# Swaps in a nanobody against a heavy-metal-associated domain

The target was a heavy-metal-associated domain-containing protein from Promicromonospora, or possibly one domain of it: MRTTELYVNTGTCEHCRRALFTELSAVPGVWRVRIDATSGLVTFRTLSPVDRTRVETAVTDAGFEVRAWR

The starting nanobody, numbered sequentially rather than by an antibody scheme, was: QVQLVESGGGSVQAGGSLRLSCAASGQTSRILTAGWFRQAPGKEREGVAALNIYKGTTYYADSVKGRFTVSLDNAKNTVYLQMNSLKPEDTALYYCAAEVPRDSGGYEYDPDDYWGQGTQVTVSA

Every structure and binding outcome here was predicted by computer, and none was measured.

## T to R at position 58, D to G at position 113

In the binder's CDR2, T58 only grazed target P28. In CDR3, D113 hydrogen-bonded to target W31 and formed a salt bridge with R32. With both swapped, predicted binding was about the same, and the starting design remained the incumbent.

R58 still grazed P28, G113 had no steady partner, and binder Y59 gained a hydrogen bond to the backbone of target L47. The aspartate's contacts were apparently dispensable or compensated for.

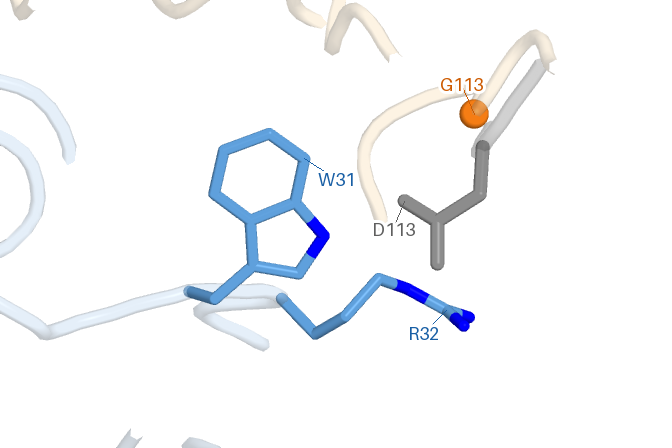
D to G at position 113 beside target W31 and R32, with the old side chain gray, the new one orange and target residues blue. The close-ups each come from a single predicted structure, whose polar contacts are dashed; the description keeps to bonds found in a majority of the models.

## L to A at position 32, Y to I at position 59

L32, in CDR1, rested against target F21 and S25, while Y59, in CDR2, covered target P28, G29 and L47. This mutant ranked lower than the incumbent.

Its pose was too uncertain to read contacts from. Both swaps shrank packing side chains, so either could have been responsible.

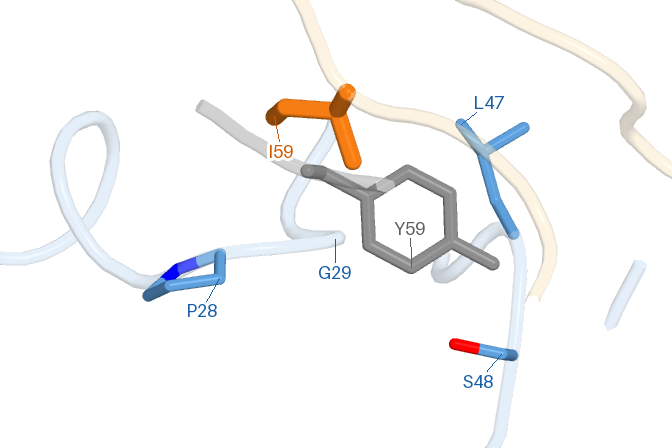
Y to I at position 59, with target P28, G29, L47 and S48.

## E to T at position 99, D to E at position 113

Both CDR3 acids met target W31 and R32. E99 lay against the tryptophan and hydrogen-bonded to the arginine's backbone, while D113 bonded to both side chains. Predicted affinity rose, making this the incumbent.

T99 stayed against W31, binder A50 joined it, and E113 kept only the W31 hydrogen bond. Removing a charge beside that ring may have helped, though neither swap was tested alone.

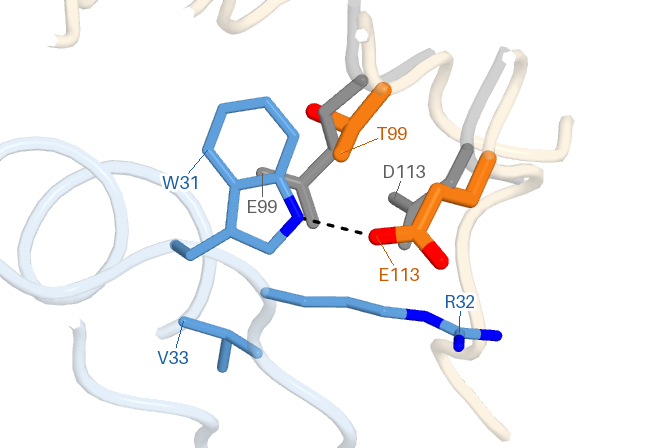
E to T at position 99 and D to E at position 113, near target W31, R32 and V33.

## Y to E at position 59, G to L at position 106

Binder Y59 now lay across target G29, L47 and S48, and G106, in CDR3, had no steady partner. The result was a large predicted loss.

No reliable pose emerged. A carboxylate probably made a poor substitute for a ring on this mostly nonpolar patch, but leucine could also have disturbed CDR3.

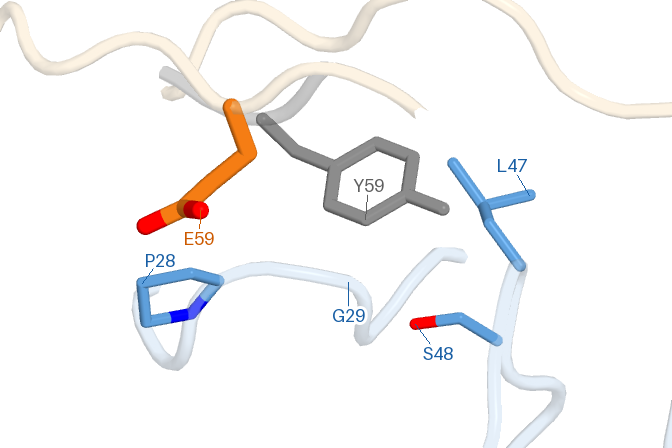
Y to E at position 59, laid onto the earlier design's pose, with target P28, G29, L47 and S48.

## T to L at position 99, D to Y at position 110

In CDR3, T99 touched target W31, while D110 paired with target R32 and leaned on R34. The mutant was predicted to bind more tightly, and both swaps were kept.

L99 reached W31 and R32, and Y110 stayed against R34 without the salt bridge. Broader nonpolar packing plausibly outweighed the lost charge pair.

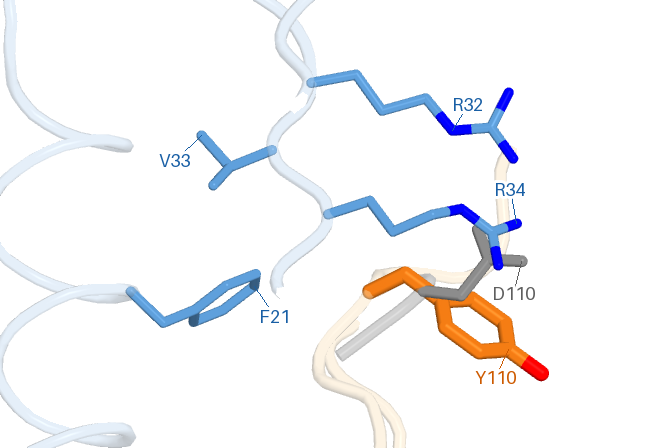
D to Y at position 110, with target F21, R32, V33 and R34.

## G to T at position 35, A to I at position 50

G35, in CDR1, and A50, in CDR2, both skimmed target W31, and A50 also brushed target L47. Predicted binding was much weaker.

T35 still only skimmed W31, but I50 pressed against target G29, W31 and L47. Despite some gains elsewhere, binder L32, T33 and F37 lost their respective contacts with target S25, W31 and L47. The added bulk may have wedged the surfaces apart.

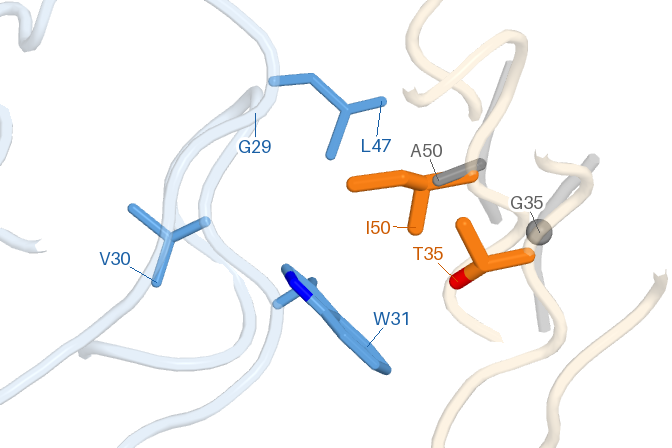
G to T at position 35 and A to I at position 50, near target G29, V30, W31 and L47.

## Y to R at positions 107 and 110

Binder Y107, in CDR3, shared a backbone hydrogen bond with target A37, and Y110 lay on target R34. Predicted affinity hardly moved, so the incumbent kept its tyrosines.

Both contacts survived, although R110 brought a like charge near R34. A backbone bond needs no particular side chain, and arginine's long stem probably stood in for the ring at 110.

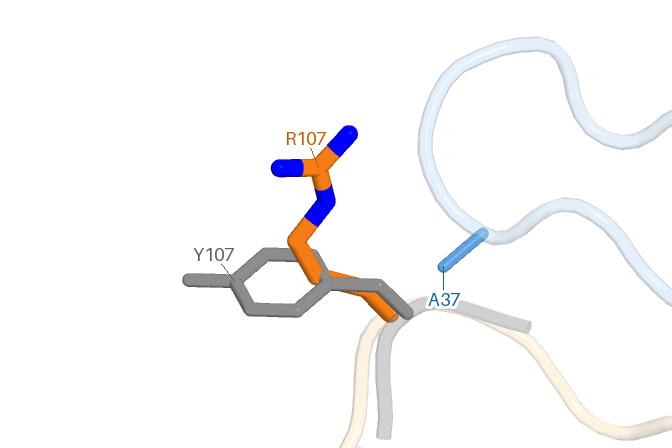
Y to R at position 107, beside target A37.

## T to A at position 33, Y to M at position 109, Y to E at position 110

T33, in CDR1, touched target W31. Y109, in CDR3, nestled against target R17, R18 and F21 and bonded to the backbones of E14 and I35, while its neighbor Y110 lay on target R34. Predicted affinity fell sharply.

A33 scarcely reached W31, and M109 retained only R18 and F21. E110 formed salt bridges with target R32 and R34, which apparently could not repay the lost packing and hydrogen bonds.

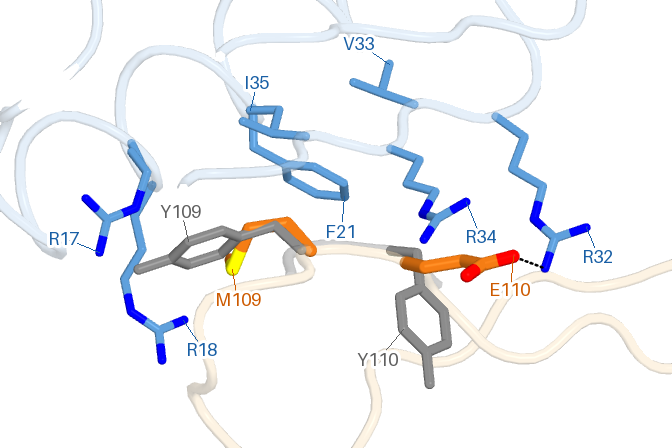
Y to M at position 109 and Y to E at position 110, with target R17, R18, F21 and R32 through I35.

## A to M at position 97, E to K at position 113

At opposite ends of CDR3, A97 sat against target W31 and E113 now formed a salt bridge with target R32. The mutant ranked far lower.

It could not be placed with confidence. Lysine may have repelled R32, methionine may have crowded W31, or both.

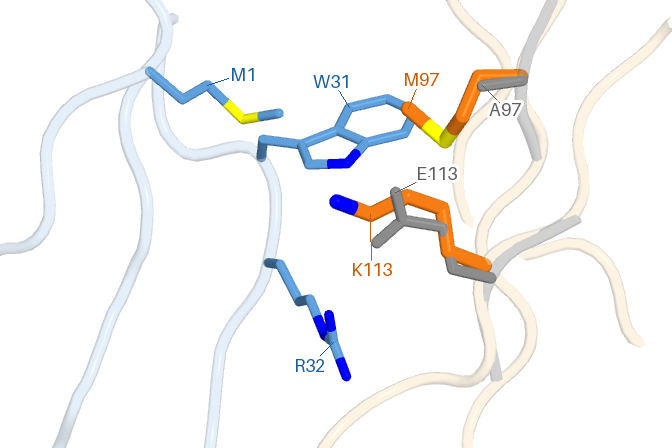
A to M at position 97 and E to K at position 113, laid onto the earlier design's pose, with target M1, W31 and R32.

## P to I at position 101, Y to V at position 110

Within CDR3, P101 rested on target F21, and Y110 on target R34. Together these swaps brought a predicted loss.

I101 made no lasting contact, and V110 merely brushed target R32 and R34. CDR2 contacts shifted, and binder Y107 lost its backbone bond to target A37. Proline may have been shaping the loop, and valine was perhaps too short to cover R34.

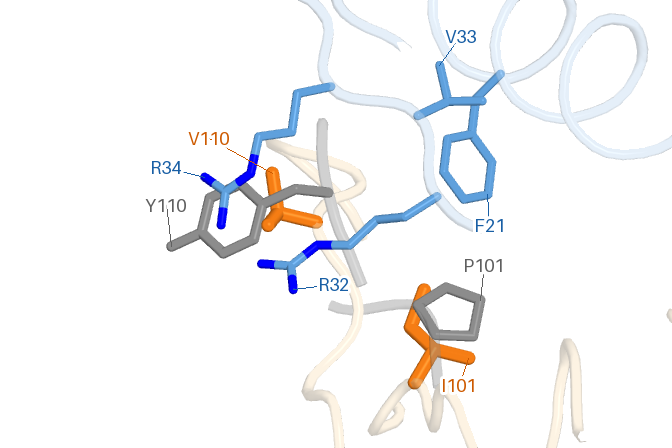
P to I at position 101 and Y to V at position 110, near target F21, R32, V33 and R34.

## L to M at position 32, E to Y at position 108

Binder L32 lay against target F21 and S25, while E108, in CDR3, was paired with target R34. Predicted binding was stronger, and this mutant became the incumbent.

M32 kept the same partners. Y108 traded the salt bridge for packing against target D36, and binder Y107 reached target T38. A neutral ring may have suited the neighborhood of D36 better than an acid, though flexible methionine could also have contributed.

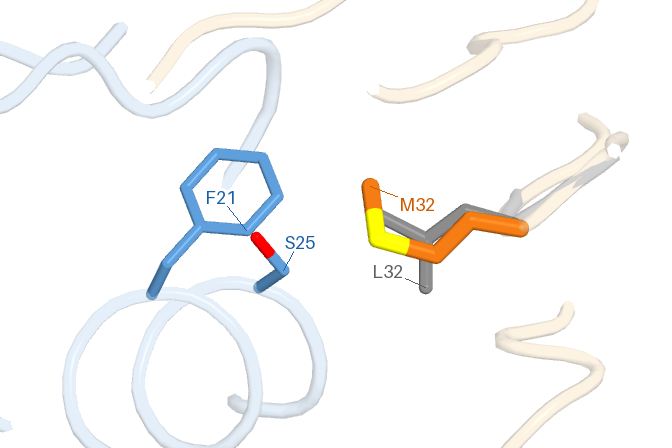
L to M at position 32, beside target F21 and S25.

## T to M at position 33, P to I at position 111

Binder T33 touched target W31, and P111, in CDR3, sat against target F21 and R32. The mutant was predicted to bind far more weakly.

Both new residues kept those partners, and I111 added a backbone hydrogen bond to R32, so local contacts did not explain the drop. Farther off, binder N52 and T57 let go of target A26, and binder Y107 left target R17, suggesting a shifted fit.

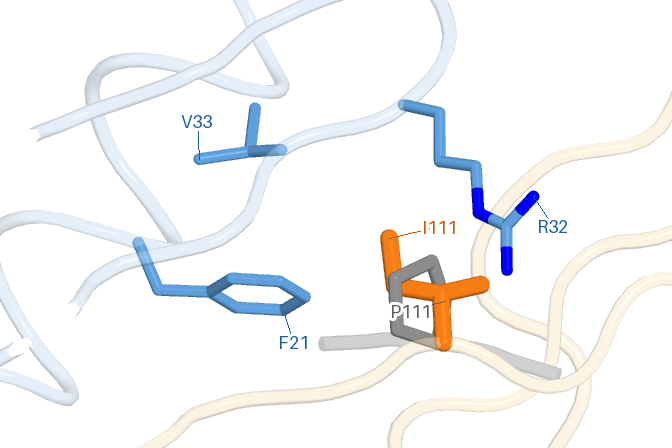
P to I at position 111, with target F21, R32 and V33.

## Y to F at position 54, Y to A at position 59

In CDR2, Y54 just reached target T22, whereas Y59 spanned target P28, G29, L47 and S48. Predicted affinity fell.

F54 had no steady partner, A59 only skimmed the patch, and binder framework residue F37 lost target L47. Every mutant that replaced Y59 had ranked lower, which pointed to its ring, although each carried a second swap.

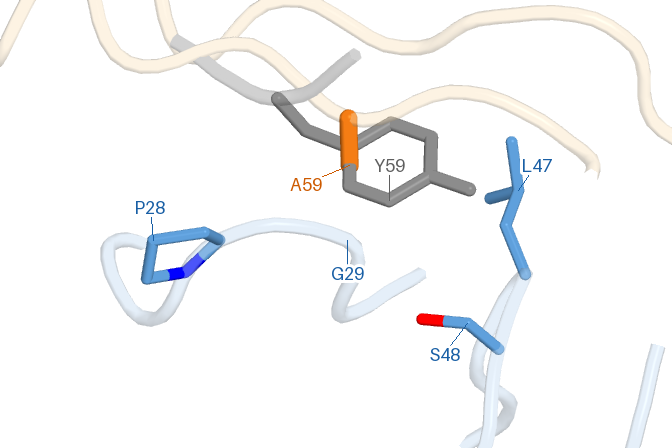
Y to A at position 59, with target P28, G29, L47 and S48.

## R to S at position 30, Y to W at position 54, G to S at position 106

R30, in CDR1, made no steady contact. Binder Y54 grazed target T22, and the backbone of G106 hydrogen-bonded to target R17. A predicted gain followed, and all three swaps were carried forward.

S30 remained unengaged, while W54 settled against T22. S106 kept the R17 bond and added packing and a hydrogen bond with target E14, and binder D103 gained a salt bridge to target R18. The larger ring and the small hydroxyl may both have extended the grip on this helix.

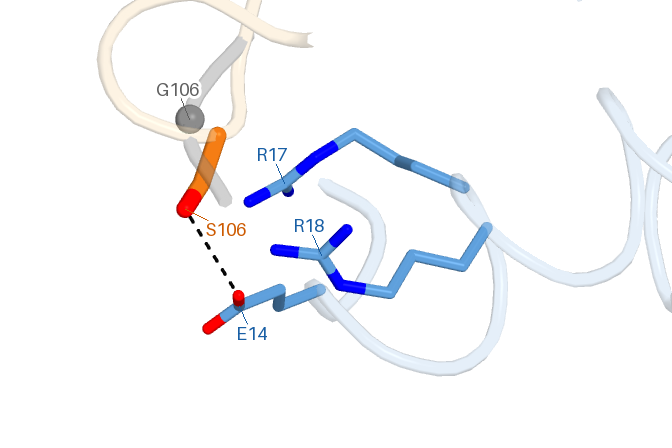
G to S at position 106, near target E14, R17 and R18.

## A to L at position 97, Y to L at position 109

Binder A97 touched target W31, while Y109 lay against target R17, R18 and F21 and shared a backbone bond with I35. This mutant ranked below the incumbent.

Both leucines preserved those contacts. Elsewhere, binder T33, F37 and Y59 lost target W31, M1 and S48 respectively, and binder D103 approached the like charge of target E14. Extra bulk at 97 may have displaced its neighbors.

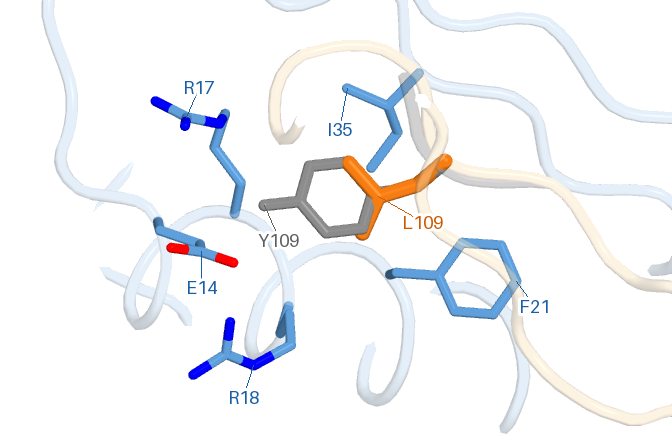
Y to L at position 109, with target E14, R17, R18, F21 and I35.

## G to R at position 35, S to G at position 106, Y to F at position 110

Binder G35 lightly touched target W31, S106 bonded to target E14 and R17, and Y110 covered target R34. The predicted loss was large.

There was no dependable pose to inspect. Earlier incumbents had carried G106, and phenylalanine kept the ring at 110, so the likeliest cause was arginine crowding the space beside W31.

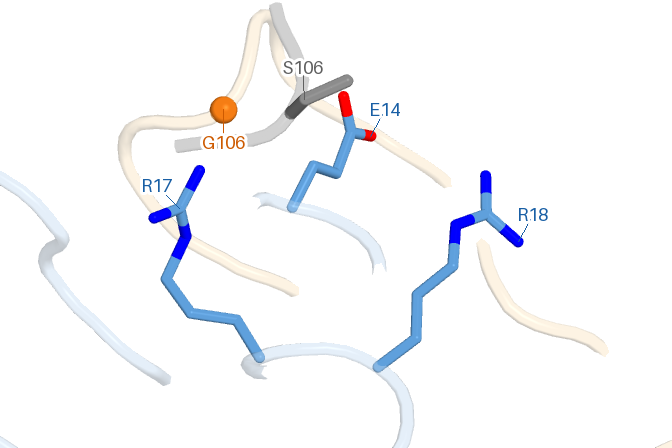
S to G at position 106, near target E14, R17 and R18.

## The swaps carried forward

The best design was the mutant that introduced S30, W54 and S106, having inherited M32, L99, Y108, Y110 and E113. It was predicted to bind far more tightly than the start, with a confidently modelled interface.

Its sequence was: QVQLVESGGGSVQAGGSLRLSCAASGQTSSIMTAGWFRQAPGKEREGVAALNIWKGTTYYADSVKGRFTVSLDNAKNTVYLQMNSLKPEDTALYYCAALVPRDSGSYYYYPDEYWGQGTQVTVSA

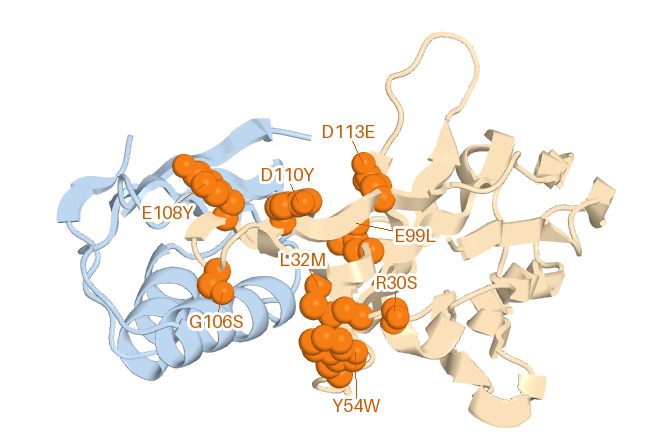
The whole final complex, with the target pale blue, the binder pale orange and side chains that differ from the start as orange spheres.

What did this target want? Swaps always came in groups, so these preferences were inferred. Around target W31, the predictions favored close packing by binder T33, F37, A97 and L99, with small residues at 35 and 50 and an acid at 113 that also reached target R32. On target F21, they favored methionine at binder position 32, prolines at 101 and 111, and tyrosine at 109.

Aromatic rings were favored on the surrounding surface: binder Y59 over target P28, G29, L47 and S48, W54 on target T22, Y108 on target D36, and Y110 on target R34, where arginine also seemed acceptable. A small polar residue at 106 suited target E14.

The predictions disfavored mutants that added bulk at binder positions 33, 35, 50 or 97, removed the rings at 59 or 109, replaced either proline, or put a positive charge at 113. Overall, they favored a snug fit over extra salt bridges to the target's arginines.